Nanobody substitutions against a bacterial CoA-binding domain-containing protein

The target was a bacterial CoA-binding domain-containing protein: MAEKKGEILVSDRQIKKVLEQAKTIAVVGLSPKPERDSHDVSRYMQQNGYVIIPVRPAQKEILGEKAYKTLDLVPGPVDIVNVFRKSEDVIHHVDEAIAVGCKVFWMQLGIENREAAERLTDHGIDVIMNRCIKVDHASYFKKNILI

The starting nanobody was: DVQLVESGGGLVQAGGSLRVSCAASGRTLSDYAVGWFRQAPGKEREFVAAIRWFEGSTYYADSVKGRFTISRDSAKNTVYLQMNSLKPEDTAVYYCAAGEEDYDDDTYDESQYEYWGQGTQVTVSS

The predicted pose of the binder on its target:
């Protein structure tokens, strides 16, 4: 069977297409605290029609959705895995992302891990690093200065 | 809320070892970073070590690196600090602290920690 490698996506065209096609987002490290960036970003995506699947070890529910302890427990597959974990910890979630099945692994703004990206792309998963999914979504689809 | 209780402090001779414990109640520590801070008389409280519970990543102040080991026991909801090769300079009250883990927090910064124990005295005699 031919094996297709994933890519590290960097262009606005590629990233916009990801957001146009995706419906489900598993969010690793989603905080239950409304003042945290991971919560704000995920709430924005939920309000814009995406199904949010929280992954946070000790939480039962976040944003009205059942939370899962680990990513591999999410009933998969999902379109996007969005990760809010420190760059050095991202590698711990790679095997889980491969197991659950996702099209895109999205490391939030400030998060980069090239070892993780290599392993994910070797398994046919596209990778986005160091970008805020909310900011990208707003820039592509909201066109208004402030929303 | 999380309640933290330290234990295991005491008097030990220089070069000796001691293990302090931090038992948590109220919530599991799975979503938390747990840190040890210490304060000697007349000094500011300083970072010693921390563990991010779920990920398992550990952090140490330079002054204790190689001598202290932080660990966790999930079954007991407890964090340990194994202190080896103790020096008189390690004499302090040792505080356990916990804060909800977040990707952009500074693990070394005490302001990131919401819950604090009462402290346990460690005294290292020369």
């Amino acid at each position: 069977m031919a094996e297709k490698k994933g890519e590290i996506l960097v262009s606005d065209r590629q990233i916009k297409k990801v957001l146009e096609q995706a419906k489900t987002i598993a969010v690793v490290g989603l905080s239950p605290k409304p003042e945290r960036d991971s919560h704000d970003v995920s709430r924005y995506m939920q309000q814009n029609g995406y199904v949010i699947i929280p992954v946070r070890p000790a939480q039962k529910e976040i944003l009205g959705e059942k939370a899962y302890k680990t990513l591999d427990l999410v009933p998969g597959p999902v379109d996007i895995v969005n990760v809010f974990r420190k760059s050095e910890d991202v590698i711990h979630h790679v095997d889980e992302a491969i197991a659950v099945g996702c099209k895109v692994f999205w490391m939030q703004l400030g998060i980069e891990n090239r070892e993780a990206a290599e392993r994910l792309t070797d398994h046919g998963i596209d990778v986005i690093m160091n970008r805020c999914i909310k900011v990208d979504h707003a820039s592509y689809f909201k066109k208004n200065i402030l929303i | 809320d999380v309640q933290l209780v330290e234990s295991g402090g005491g008097l030990v001779q220089a070069g000796g070892s001691l293990r302090v414990s931090c038992a948590a109640s109220g919530r599991t520590l799975s979503d938390y970073a747990v840190g040890w801070f210490r304060q000697a008389p007349g000094k500011e409280r300083e970072f010693v070590a921390a563990i991010r519970w779920f990920e398992g990543s550990t952090y140490y102040a330079d002054s204790v690196k190689g001598r202290f080991t932080i660990s966790r026991d999930s079954a007991k909801n407890t964090v340990y600090l194994q202190m080896n090769s103790l020096k008189p300079e390690d004499t302090a009250v040792y505080y356990c602290a916990a804060g909800e883990e977040d990707y952009d927090d500074d693990t070394y910064d005490e302001s990131q920690y919401e819950y604090w124990g009462q402290g346990t005295q460690v005294t290292v005699s020369s």

All structures and changes in binding described here were predicted by computation, and none was measured.

1. F54L, in the binder's CDR2, ranked better than the starting design and became the running best. Phenylalanine had rested against target P57 and T70, whereas leucine touched only P57. Nearby, binder E55 exchanged its hydrogen bond to target H92 for packing. A smaller hydrophobic side chain apparently sufficed beside the proline, though the contacts did not explain the gain.

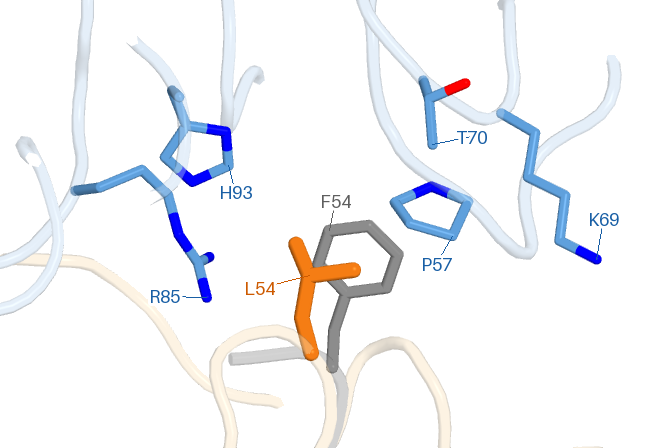
F54L near target P57 and T70, with the old side chain gray, the new one orange and target residues blue. Only one of the repeated predictions is pictured each time, with dashes for its possible hydrogen bonds; a bond that most other predictions lack is treated as absent in the text.

2. L54S/E55D/D104E ranked far worse than the running best and could not be placed reliably on the target. Previously, binder L54 had touched target P57, and binder E55 had formed a salt bridge with target R85 and a hydrogen bond to H93. Shortening both CDR2 side chains may have undone these contacts, but the CDR3 substitution could also have contributed.

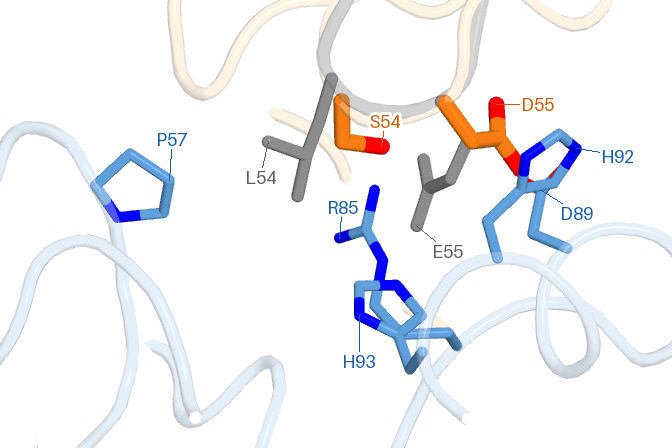
E55D and L54S laid onto the earlier pose, near target P57, R85, D89 and H93.

3. R52H/S57K/D102Q also ranked far worse, with no dependable model of the complex. Binder R52 had paired with target E88 and D89, binder S57 had hydrogen-bonded to D89, and binder D102 had paired with target R36. Histidine and glutamine probably gave up charge pairing at an acidic and a basic patch simultaneously.

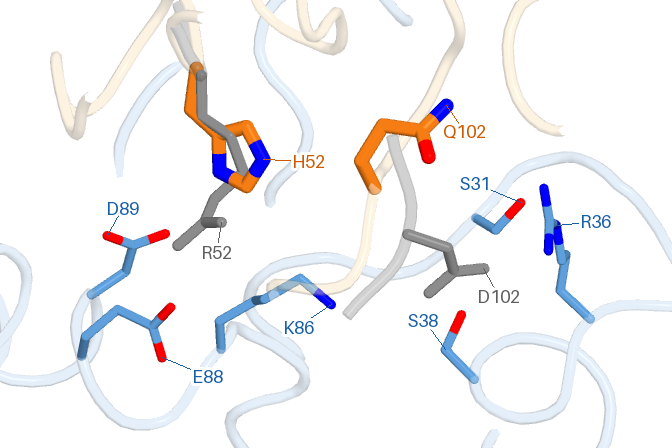
D102Q and R52H laid onto the earlier pose, near target R36, E88 and D89.

4. S30D/D31E/E55Y ranked better, and all three substitutions were carried forward. In CDR1, D30 settled against target P57, which serine had only grazed. The longer E31 kept the salt bridge to target R56 and added one to R85, giving up A58 and Q59. In CDR2, Y55 lay against target R85, D89, H92 and H93, hydrogen-bonding to R85 and H93 without putting a negative charge beside D89. This variant alone could not show which change mattered.

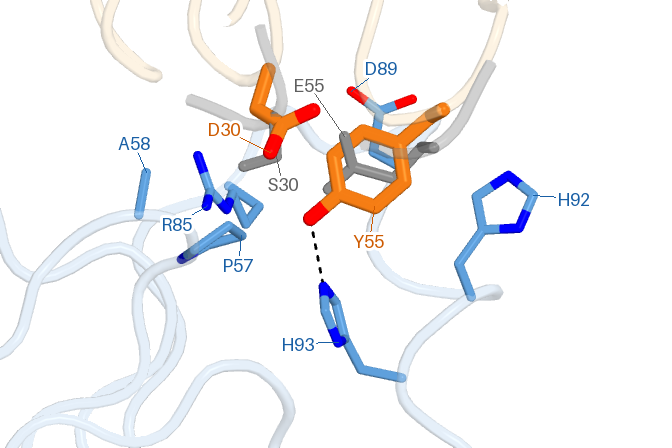
E55Y and S30D with target P57, R85, D89, H92 and H93.

5. With E31D/L54Y/Y55D, the design ranked far worse. Binder D31 lost the salt bridges to target R56 and R85 and touched A58 instead. Binder Y54 left target P57, and binder D55 retained only packing against target H92. The combined erosion of CDR1 and CDR2 contacts was the likely cause.

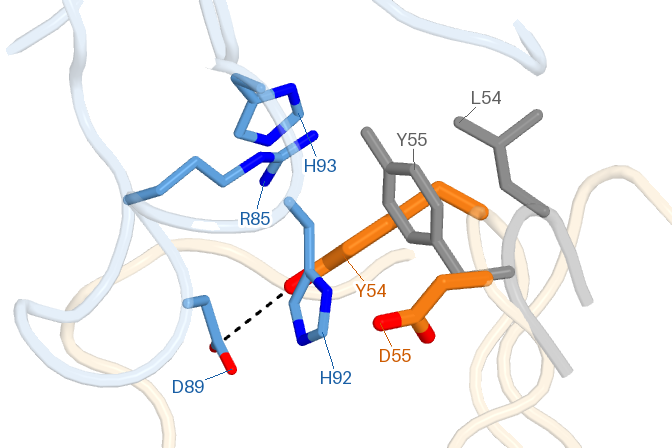
Y55D and L54Y near target R85, D89, H92 and H93, with the old binder laid onto the new pose.

6. D104S, in CDR3, ranked about the same and was not kept. The aspartate had formed a salt bridge with target R36 while sitting near the like-charged D37; serine merely brushed target K86. Losing an attraction and a repulsion together may have balanced out.

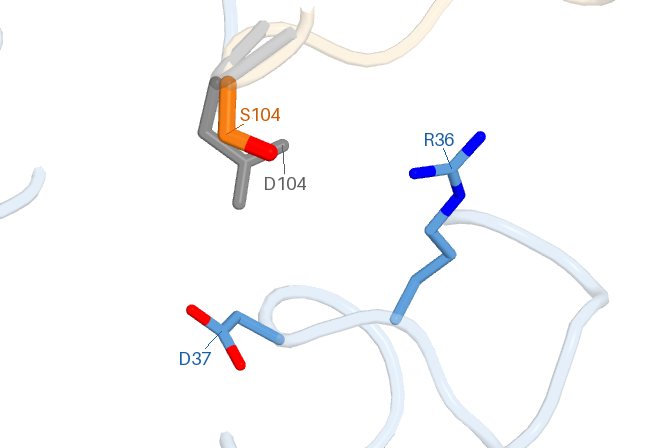
D104S beside target R36 and D37.

7. S57N/Y103R/T107I ranked far worse. In CDR3, Y103 had packed against target F84, R85 and I111. Arginine gained a salt bridge to target D37 and a hydrogen bond to the L109 backbone, but lost I111. Binder N57 lacked serine's hydrogen bond to target D89, and binder I107 made no lasting contact. The new polar contacts apparently could not offset these losses and others at binder E31 and Y59.

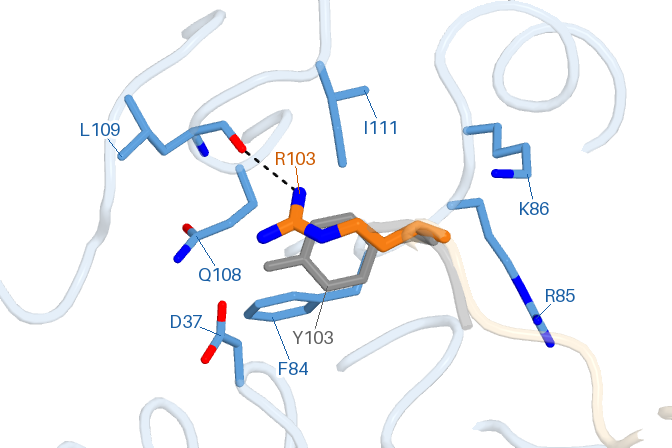
Y103R among target D37, F84, R85, L109 and I111.

8. The CDR3 variant E100F/Y103F/D105E ranked far worse, and its position on the target was uncertain. Binder E100 had formed salt bridges with target K33 and R56, which phenylalanine cannot make. That loss was a plausible cause, though inseparable from removing the hydroxyl of binder Y103 and lengthening binder D105, a partner of target R36.

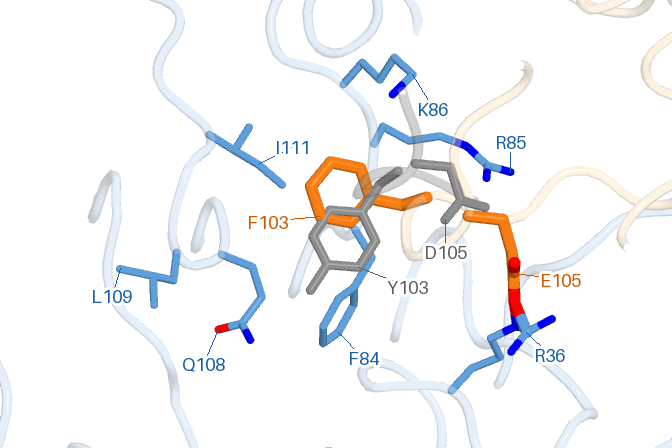
Y103F and D105E with target R36, F84, K86 and I111.

9. E31D/Y55S/Y103R likewise ranked far worse. Here binder D31 kept both salt bridges, pointing suspicion toward the replaced tyrosines. Binder S55 hydrogen-bonded to target D89 but no longer reached R85 or H93, while binder R103 again gained target D37 and lost I111. Reduced aromatic packing may have been the cost.

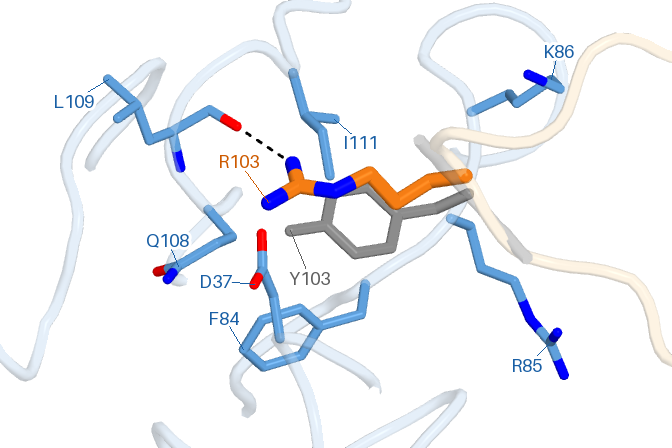
Y103R near target D37, F84, K86 and I111.

10. On its own, E101L ranked worse and was dropped. This CDR3 glutamate had leaned on target K86, whereas leucine found no stable partner. Binder R52 also lost its salt bridge to target D89, and binder D105 its backbone hydrogen bond with target K86, so the damage may have been partly indirect.

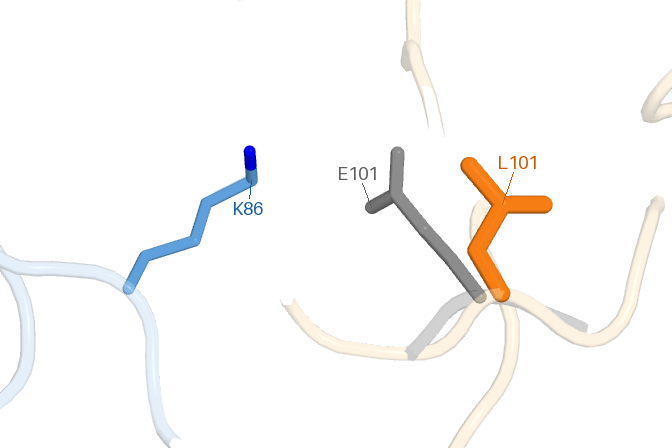
E101L beside target K86.

11. D30Y/Y55T/E100I ranked far worse, and the binder shifted on the target. Binder Y30 still touched target P57, but binder T55 kept only target D89 from the tyrosine's broad footprint. Binder I100 met target P32 in place of the salt bridges to K33 and R56. Weakening CDR2 and CDR3 contacts together probably allowed the shift.

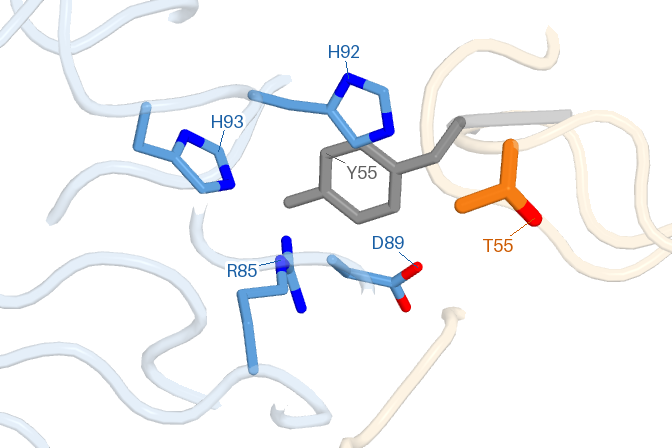
Y55T with target R85, D89, H92 and H93.

12. E31D/L54F/Y55E ranked about level with the running best, which stayed in place. Binder D31 traded target R85 for A58 and Q59, binder F54 spread over target P57, K69 and T70, and binder E55 and E101 took over the pairing with R85. This variant was the starting sequence plus S30D, which suggested that D30 had contributed to the earlier gain and that either set of residues at binder positions 31, 54 and 55 could serve.

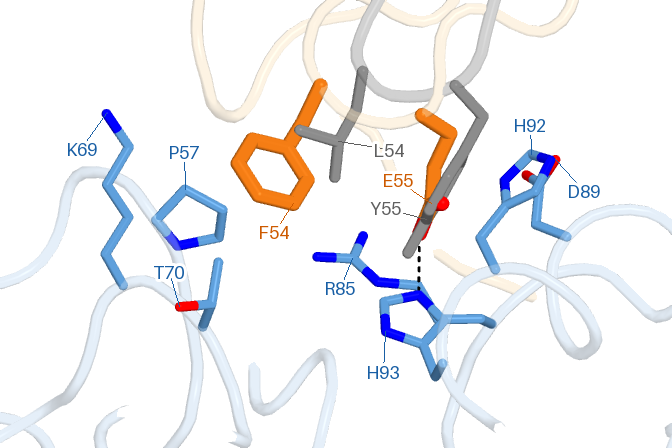
Y55E and L54F with target P57, T70, R85, H92 and H93.

13. For D102E/Y103D/D105L, the ranking was far worse. Binder E102 kept target R36 and added a salt bridge to R56. However, binder D103 lost target I111 while pairing with R36, and binder L105 kept the backbone hydrogen bond with target K86 but lost the R36 salt bridge. New charge pairs did not seem to replace the ring and the original aspartate.

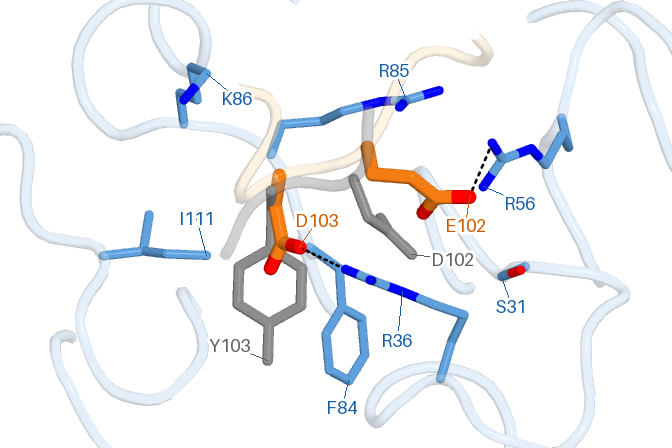
Y103D and D102E with target R36, R56, F84 and I111.

14. A33V/E101L/D104S ranked better and became the running best. None of the new side chains touched the target steadily, although binder Y103 gained packing against target Q108. Alone, E101L had ranked worse and D104S about the same, so the benefit presumably came from V33 in CDR1 or from the combination. The binder R52 and D105 contacts lost with E101L alone survived here. Better support of the loops was one possibility, but the contacts did not settle it.

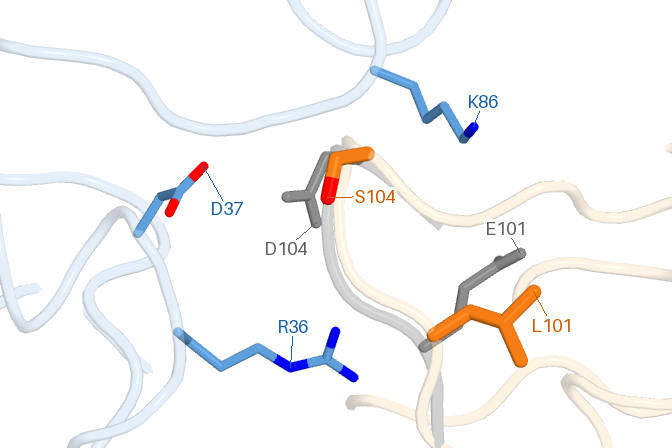
D104S and E101L near target R36, D37 and K86.

15. E31D by itself ranked worse. The shorter side chain held on to target R56 but lost the salt bridge with R85, and binder Y103 slipped from target Q108. Aspartate had been tolerated in variant 12, where binder E55 and E101 paired with R85. With both gone, glutamate's extra reach probably mattered more.

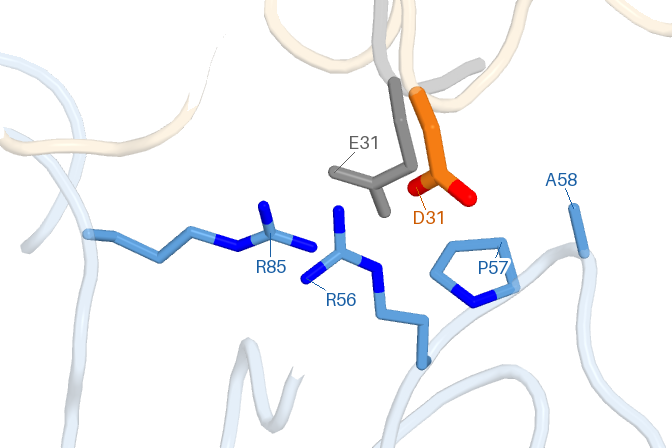
E31D with target R56, P57, A58 and R85.

16. The single substitution D105R ranked far worse. The backbone hydrogen bond with target K86 persisted, but the salt bridge with target R36 gave way to two neighboring positive charges, and binder D102 stopped packing against R36. Repulsion at this arginine was the simplest explanation.

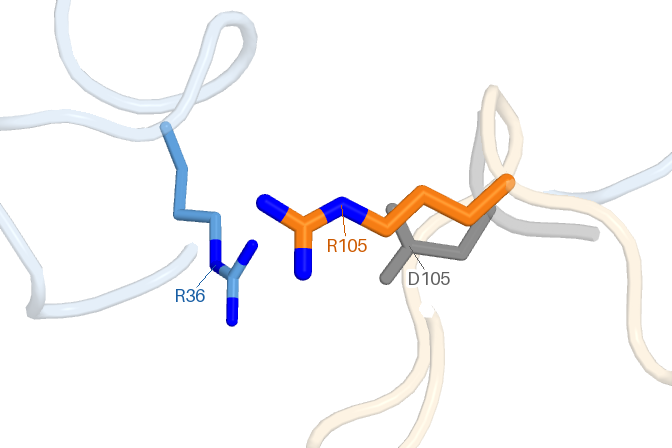
D105R beside target R36.

17. R52Y/E100L/Y103K ranked far worse and yielded no trustworthy placement. It removed the binder charges that had paired with target D89, K33 and R56, along with the ring that had covered target F84, R85, Q108 and I111. Any of these losses could have been responsible.

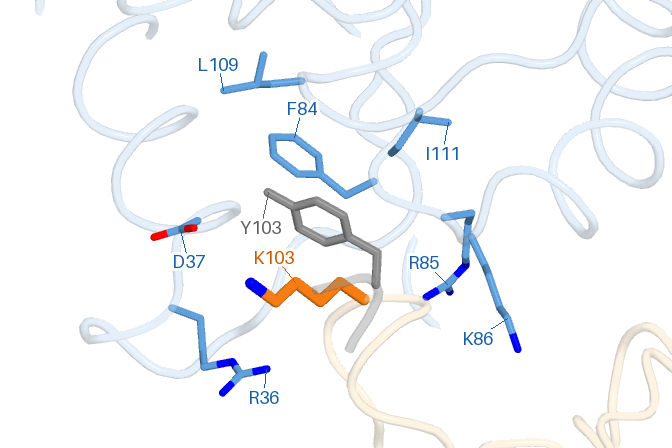
Y103K among target D37, F84, R85 and I111.

The best design overall was variant 14, which carried S30D/D31E/A33V/F54L/E55Y/E101L/D104S. It ranked far better than the start in predicted binding, with a confidently modelled interface.

Its sequence was: DVQLVESGGGLVQAGGSLRVSCAASGRTLDEYVVGWFRQAPGKEREFVAAIRWLYGSTYYADSVKGRFTISRDSAKNTVYLQMNSLKPEDTAVYYCAAGELDYSDDTYDESQYEYWGQGTQVTVSS

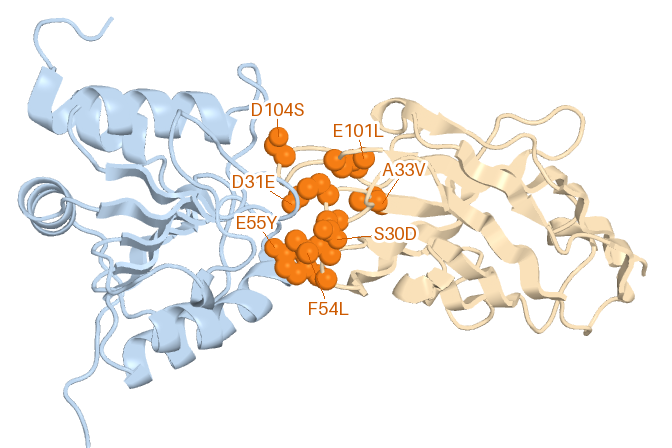
The final complex, with the target pale blue, the binder pale orange and side chains that differ from the start as orange spheres.

The predictions favored acidic binder residues facing the target's basic loops: E31 against target R56 and R85, E100 against target K33 and R56, and D102 and D105 against target R36. Single substitutions supported E31 and D105 most directly. The target's acidic helix residues were met by binder R52 and S57 at D89, and by binder Y59 at E88.

For packing, the predictions favored binder Y103 over target F84 and I111, and a long side chain at binder position 55, tyrosine or glutamate, spanning target R85 and H93. Beside target P57, they favored binder D30 with leucine or phenylalanine at position 54.

The clearest thing to avoid was a positive charge at binder position 105. Short side chains at 55, hydrophobic ones at 100 and replacements of R52 or Y103 appeared only in variants that ranked far worse, although always alongside other substitutions.